The surface this binder covers is a patch of helices and loops on an ImmA/IrrE family metallo-endopeptidase from Gammaproteobacteria, where aromatic rings and prolines sit among polar side chains. The binder is an 80-residue minibinder that lays its second and third helices across it.

Target: MRRRDKFMDELTTLQKILTFLAEIDIEAREAHIEQKTFLPGILIDKGKLIFDKDKMKNPGDLLHEAGHIAVTEFAARGTLSGDVYTAGHSPADEMAAIAWSWAALQFIGLPSQILFHQDGYKGASENYIETFSQGQGFGYPMLVYYGLCLAPETKEGYPSMCSWLRD

Starting binder: MALEELQRLLDELKKLAADDIDKEATEFIRSFIKAIEKEAKKASSEKSYEKLIFVVRQVIKRARRHIRRERKKKEEEKKQ

The predicted pose of the binder on its target:
Amino acid sequence: MRRRDKFMDELTTLQKILTFLAEIDIEAREAHIEQKTFLPGILIDKGKLIFDKDKMKNPGDLLHEAGHIAVTEFAARGTLSGDVYTAGHSPADEMAAIAWSWAALQFIGLPSQILFHQDGYKGASENYIETFSQGQGFGYPMLVYYGLCLAPETKEGYPSMCSWLRD
Amino acid sequence: MALEELQRLLDELKKLAADDIDKEATEFIRSFIKAIEKEAKKASSEKSYEKLIFVVRQVIKRARRHIRRERKKKEEEKKQ
Repeated sequence: MRRRDKFMDELTTLQKILTFLAEIDIEAREAHIEQKTFLPGILIDKGKLIFDKDKMKNPGDLLHEAGHIAVTEFAARGTLSGDVYTAGHSPADEMAAIAWSWAALQFIGLPSQILFHQDGYKGASENYIETFSQGQGFGYPMLVYYGLCLAPETKEGYPSMCSWLRD
Repeated sequence: MALEELQRLLDELKKLAADDIDKEATEFIRSFIKAIEKEAKKASSEKSYEKLIFVVRQVIKRARRHIRRERKKKEEEKKQ
């Protein structure tokens, strides 16, 4: 076993996620969060993730919020703050972010329930796991359009990614 | 020609969105249509329209499968 692989195997789920985010240049910073947040203990501030380890319940939610950052155009990314829906993200943006976060989960090698946990997604987590495991998710076509991946029918297609951040 | 095909596909999606089986899928489809219409206004080439056509066809395929799945669930509930 290579020394790098053994090092990754010993990391916690949160540490694996943070390592991945750092590798793709999504900044995530630990801080105390006083305000209420849509996802417990996580917010976006000017295109960067802020997380509060004491309030965060599901580290997979970091991937979901990272997905919103990733699918936002580069020129607009630095103004993305707080509740992404108030900031103009639509249901289509939500599904693109979910498809992105599934691809990230597969790349990191984490269990599906880390992202699609029982307390999230309005009770639809098992349906999402089933759908994405079969390659049938709604959101990946926008990722193909953004140039982040190829169609799943192709060699090296979704959920394999060509790039992690939208230009 | 590609723009005409894109419009035909968007009209098909609008019809699928009128199916009230699942609110969340309907909201996604309507939001997606608006996003594609915005991108189509920016498009200036046949190749750009062809990329949009591909994406819309994928969503139509997924939407139809979703609707079939939801209809099967409702039929099973009626048998109870």

Structures and outcomes alike are computed predictions, not measurements. Each step makes one or two swaps in the binder and compares the result with the baseline, the best design so far.

Problem: Is the Q7->N variant predicted to bind worse than the baseline?

Solution: No, it is equivalent. Position 7 is on the binder's first helix, and neither side chain holds a lasting contact with the target. Q7 stays.

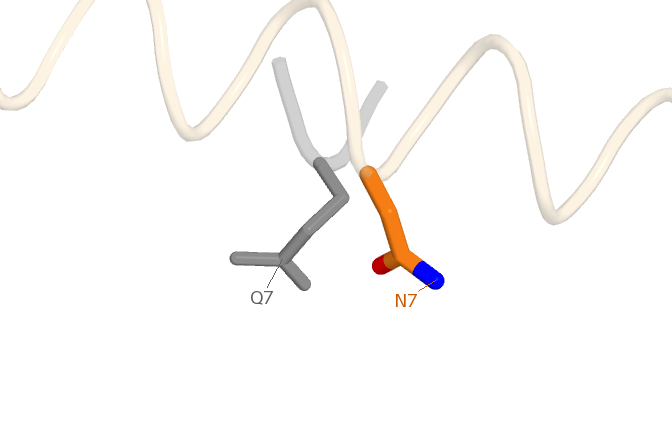
Q7->N, with the old side chain gray and the new one orange; target residues, blue in these close-ups, are too distant to appear here. Only one of the repeated predictions is pictured each time, with dashes for its possible hydrogen bonds; only those that persist from model to model count as bonds in the text.

Problem: Is K61->N likely to harm binding?

Solution: No, it is predicted to be neutral. K61, on the third helix, only grazes target E153, so asparagine gives up little by losing touch. K61 stays.

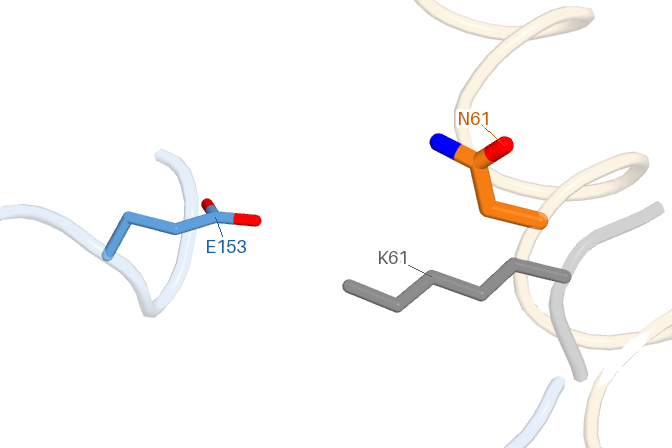
K61->N beside target E153.

Problem: What does Q58->L do to predicted binding?

Solution: It improves it. Glutamine hydrogen-bonds to target Y140 and rests on P141. Leucine drops the bond but packs against both P141 and V144, and binder F54 reaches V144 too. This greasy spot seems to prefer a nonpolar partner. L58 joins the baseline.

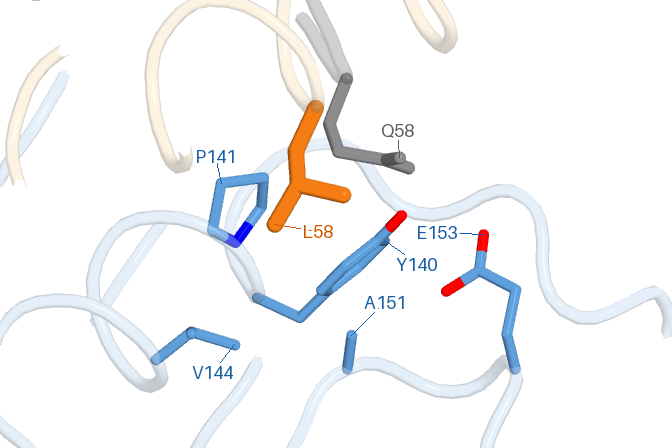
Q58->L with target Y140, P141 and V144.

Problem: Is the V55->A variant expected to bind worse than the baseline?

Solution: No, about the same. Valine sits against target P141 and Y145, which alanine merely brushes. A new salt bridge forms elsewhere, but the contacts don't clearly explain the tolerance. V55 stays.

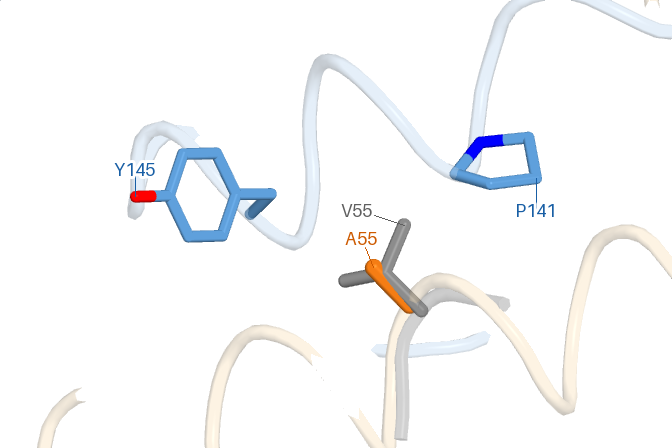
V55->A with target P141 and Y145.

Problem: Is A63->M likely to be harmful?

Solution: No, the predicted effect is neutral. Methionine packs against target F138, which alanine hardly reaches. Binder L58 gains target Y140 while binder F54 loses V144, so the changes may cancel. A63 stays.

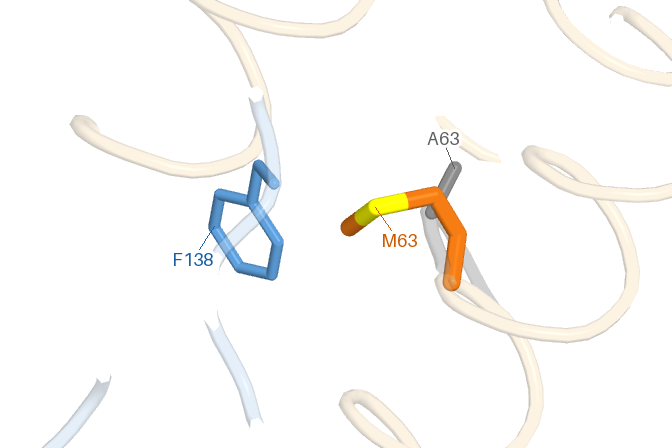
A63->M beside target F138.

Problem: How does K51->Y affect modelled binding?

Solution: It suffers badly. Lysine, on the third helix, lies against target Y145. With tyrosine there is no reliable bound arrangement to inspect, though a rigid ring may fit poorly where a flexible chain did. K51 stays.

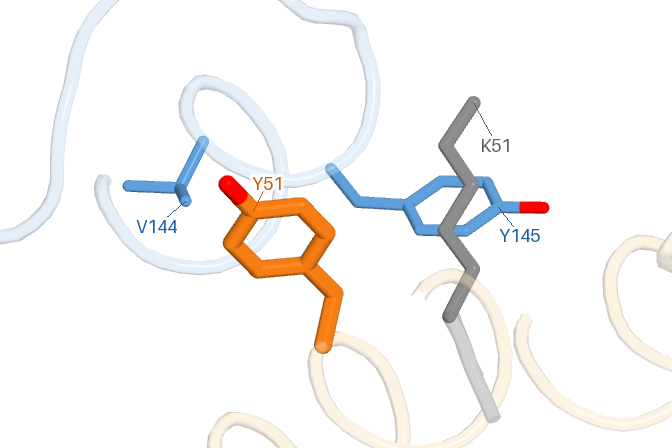
K51->Y with target V144 and Y145.

Problem: Is the A35->E + H66->Q variant predicted to bind worse than the baseline?

Solution: No, it is better. On the second helix, E35 skims target M142, where alanine had no stable contact. On the third, Q66 packs against target F138 as histidine did. Binder E24 and F28 gain target Y128 and G139 respectively, while binder R62 stops packing against Y140. Neither swap can be credited alone, and both are carried forward.

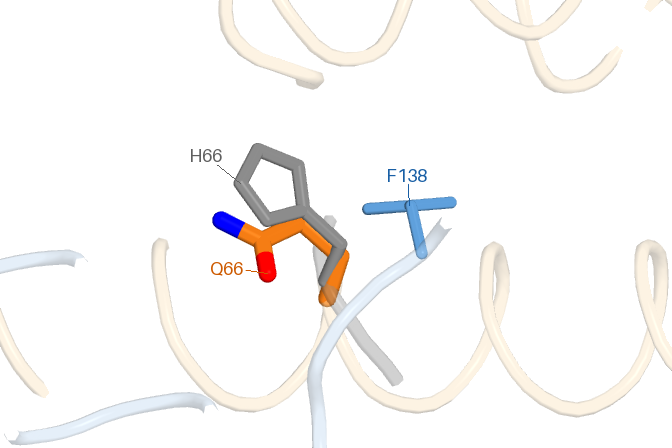
H66->Q, one of the two swaps, beside target F138.

Problem: Is K51->F likely to harm binding?

Solution: Yes, it is predicted to. In this baseline, lysine both lies against target Y145 and hydrogen-bonds to its backbone. Phenylalanine keeps only the packing, and contacts with target Y128, V144 and Q136 slip elsewhere. Both aromatic swaps fare poorly, suggesting a need for lysine's flexibility or its polar tip. K51 stays.

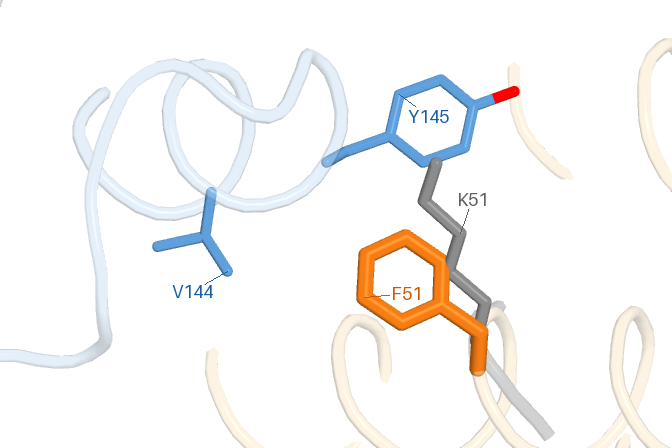
K51->F with target V144 and Y145.

Problem: What is the computed effect of S31->A on binding?

Solution: It is unfavourable. Serine, on the second helix, hydrogen-bonds to target S90 and the backbone of A92, and nestles against P91 and A92. Alanine retains only the packing on A92, so the missing hydroxyl probably explains the loss. S31 stays.

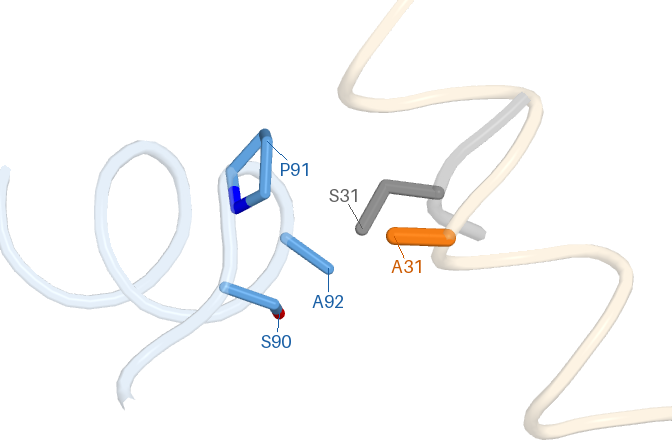
S31->A with target S90, P91 and A92.

Problem: Is the L52->A variant expected to bind worse than the baseline?

Solution: No, it is equivalent. Alanine largely gives up leucine's contact with target Y145. Binder E39 loses its hydrogen bond to that tyrosine, and binder F28 loses target G139. Binder I36 now meets Y145, perhaps compensating. L52 stays.

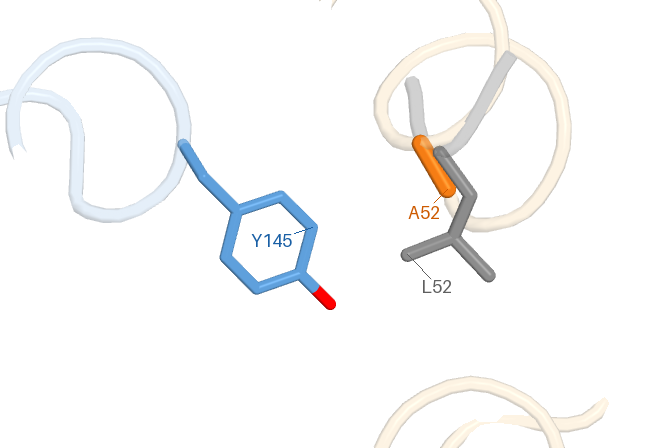
L52->A beside target Y145.

Problem: Is V55->I likely to be harmful?

Solution: Yes, predicted binding weakens. Isoleucine keeps target P141 and Y145 and adds V144, but binder F54 loses V144 and binder F28 loses G139. Since alanine is tolerated, room here appears limited, with extra bulk displacing other contacts. V55 stays.

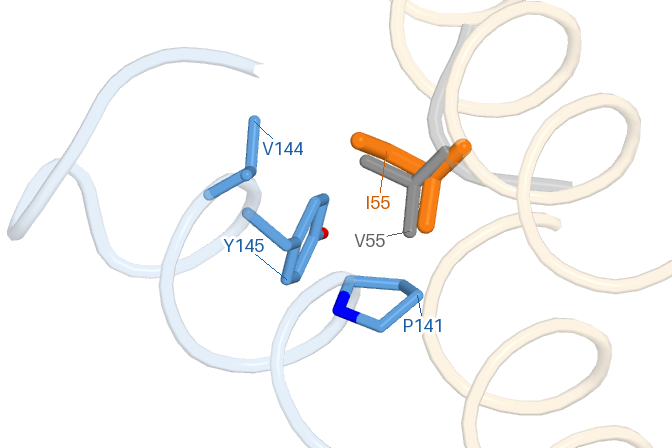
V55->I with target P141, V144 and Y145.

Problem: How does S31->R change predicted binding?

Solution: It falls sharply, and no convincing complex emerges. Arginine is probably too large for serine's niche against target S90, P91 and A92. Together with the alanine result, this suggests the position wants something both small and polar. S31 stays.

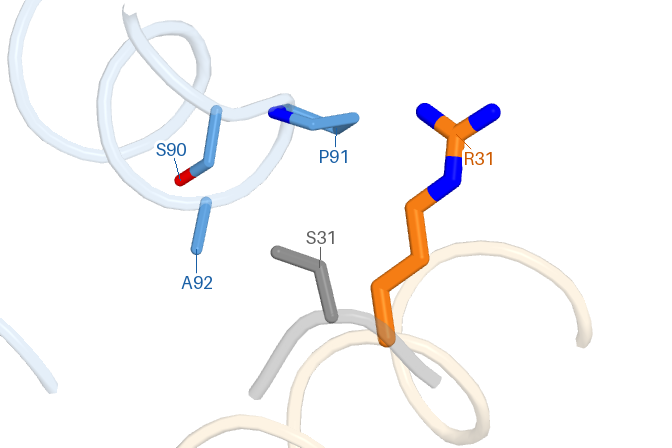
S31->R with target S90, P91 and A92.

Problem: Is the E39->D variant predicted to bind worse than the baseline?

Solution: No, it is better. From the second helix, both acids hydrogen-bond to target Y145 and pack against it, and with aspartate, binder I36 meets that ring too. The shorter chain may allow a closer fit, though the contacts don't settle the reason. D39 joins the baseline.

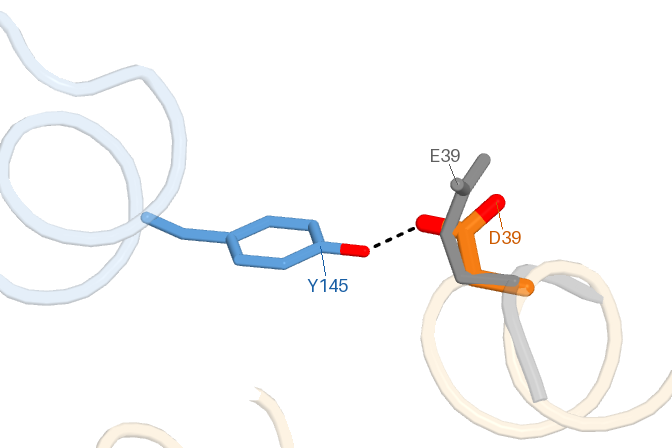
E39->D beside target Y145.

Problem: Is L58->F + K61->F likely to harm binding?

Solution: Yes, severely, by prediction. In this baseline, L58 packs against target P141, V144 and A151, and K61 forms a salt bridge with target E153. The variant has no dependable placement on the target. Crowding or the lost charge could be responsible, but the two swaps can't be separated. Neither is kept.

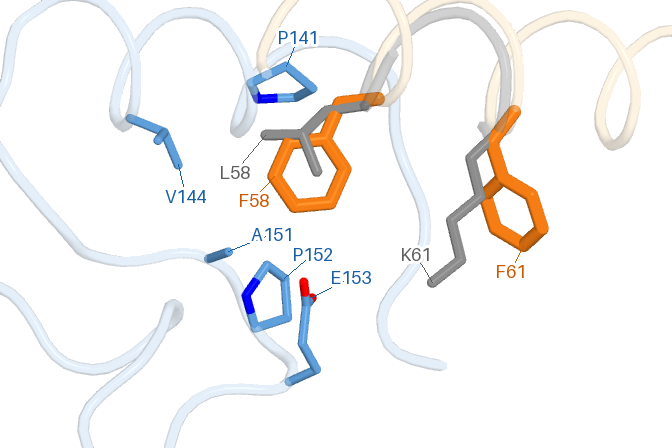
L58->F + K61->F with target P141, V144, A151 and E153.

Problem: What does F28->Q do to modelled binding?

Solution: It weakens it greatly. From the second helix, phenylalanine contacts target A92, M95, F138, G139 and M142. Glutamine manages only P91 and M95, and binder Q66 loses target F138. A polar amide seems a poor substitute for a broad ring in this hydrophobic cluster. F28 stays.

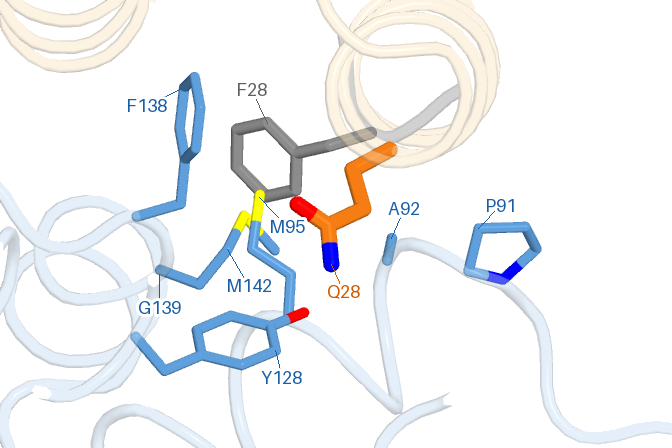
F28->Q with target A92, M95, F138, G139 and M142.

Problem: Is the D39->K variant expected to bind worse than the baseline?

Solution: Yes, it is worse. Lysine still touches target Y145 but loses the hydrogen bond, and binder I36 leaves the ring. It also brings a positive charge near target R166, which probably repels it. D39 stays.

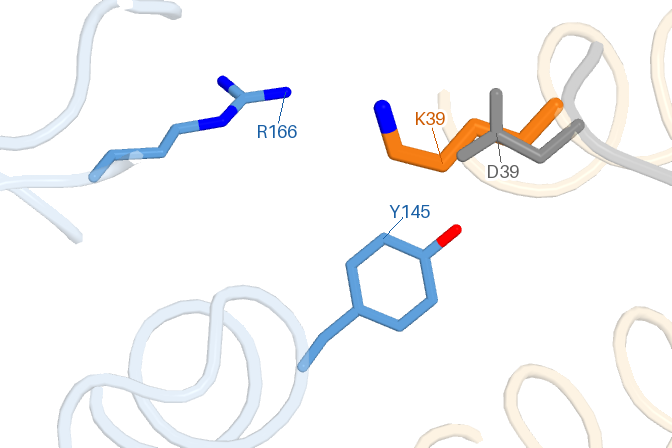
D39->K with target Y145 and R166.

Problem: Is R62->L likely to be harmful?

Solution: No, it is predicted to help. Arginine, on the third helix, hydrogen-bonds to the backbone of target Q136 and packs against Q136 and F138. Leucine gives up the bond, keeps that packing and adds Y140 and P141. As at binder position 58, nonpolar contact appears to outweigh a hydrogen bond. L62 joins the baseline.

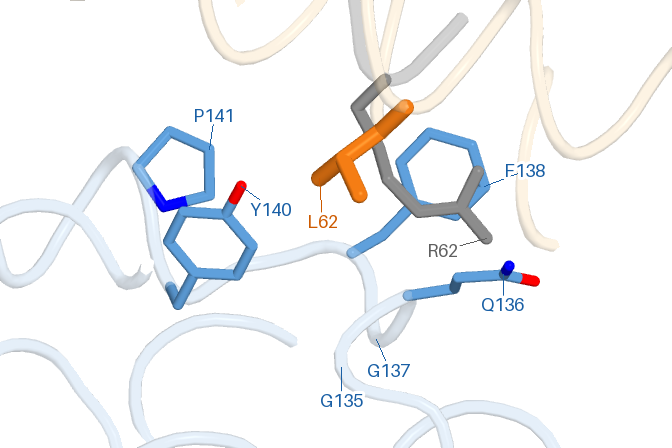
R62->L with target Q136, F138, Y140 and P141.

The best design overall carries A35->E + E39->D + Q58->L + R62->L + H66->Q. It is predicted to bind far better than the starting design, with a confidently modelled interface.

Final binder: MALEELQRLLDELKKLAADDIDKEATEFIRSFIKEIEKDAKKASSEKSYEKLIFVVRLVIKLARRQIRRERKKKEEEKKQ

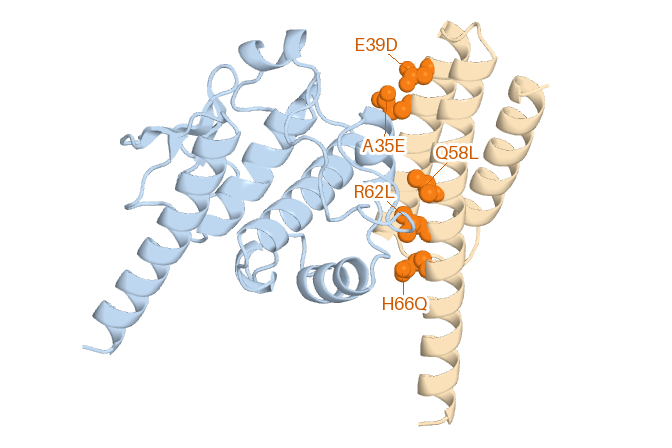
The final complex, with the target pale blue, the binder pale orange and side chains that differ from the start as orange spheres.

So what does this target want? The predictions favor a hydrophobic core: phenylalanine at binder position 28 against target M95, F138 and M142, and leucines at 58 and 62 around target P141. Binder F32, F54 and V59 add packing, though they are never swapped.

Around that core, the predictions favor specific polar partners: serine at binder position 31 for target S90 and the A92 backbone, and aspartate at 39 and lysine at 51 for target Y145. E35 and Q66 are supported only as a pair. Binder K61 and R69 form salt bridges with target E153 and E130, but their value is not established.

Binder positions 52 and 55 tolerate alanine, and extra bulk at 63 gains nothing. The choices the predictions disfavor are rings at 51, isoleucine at 55, alanine or arginine at 31, glutamine at 28, a positive charge at 39, and phenylalanines at 58 and 61 together.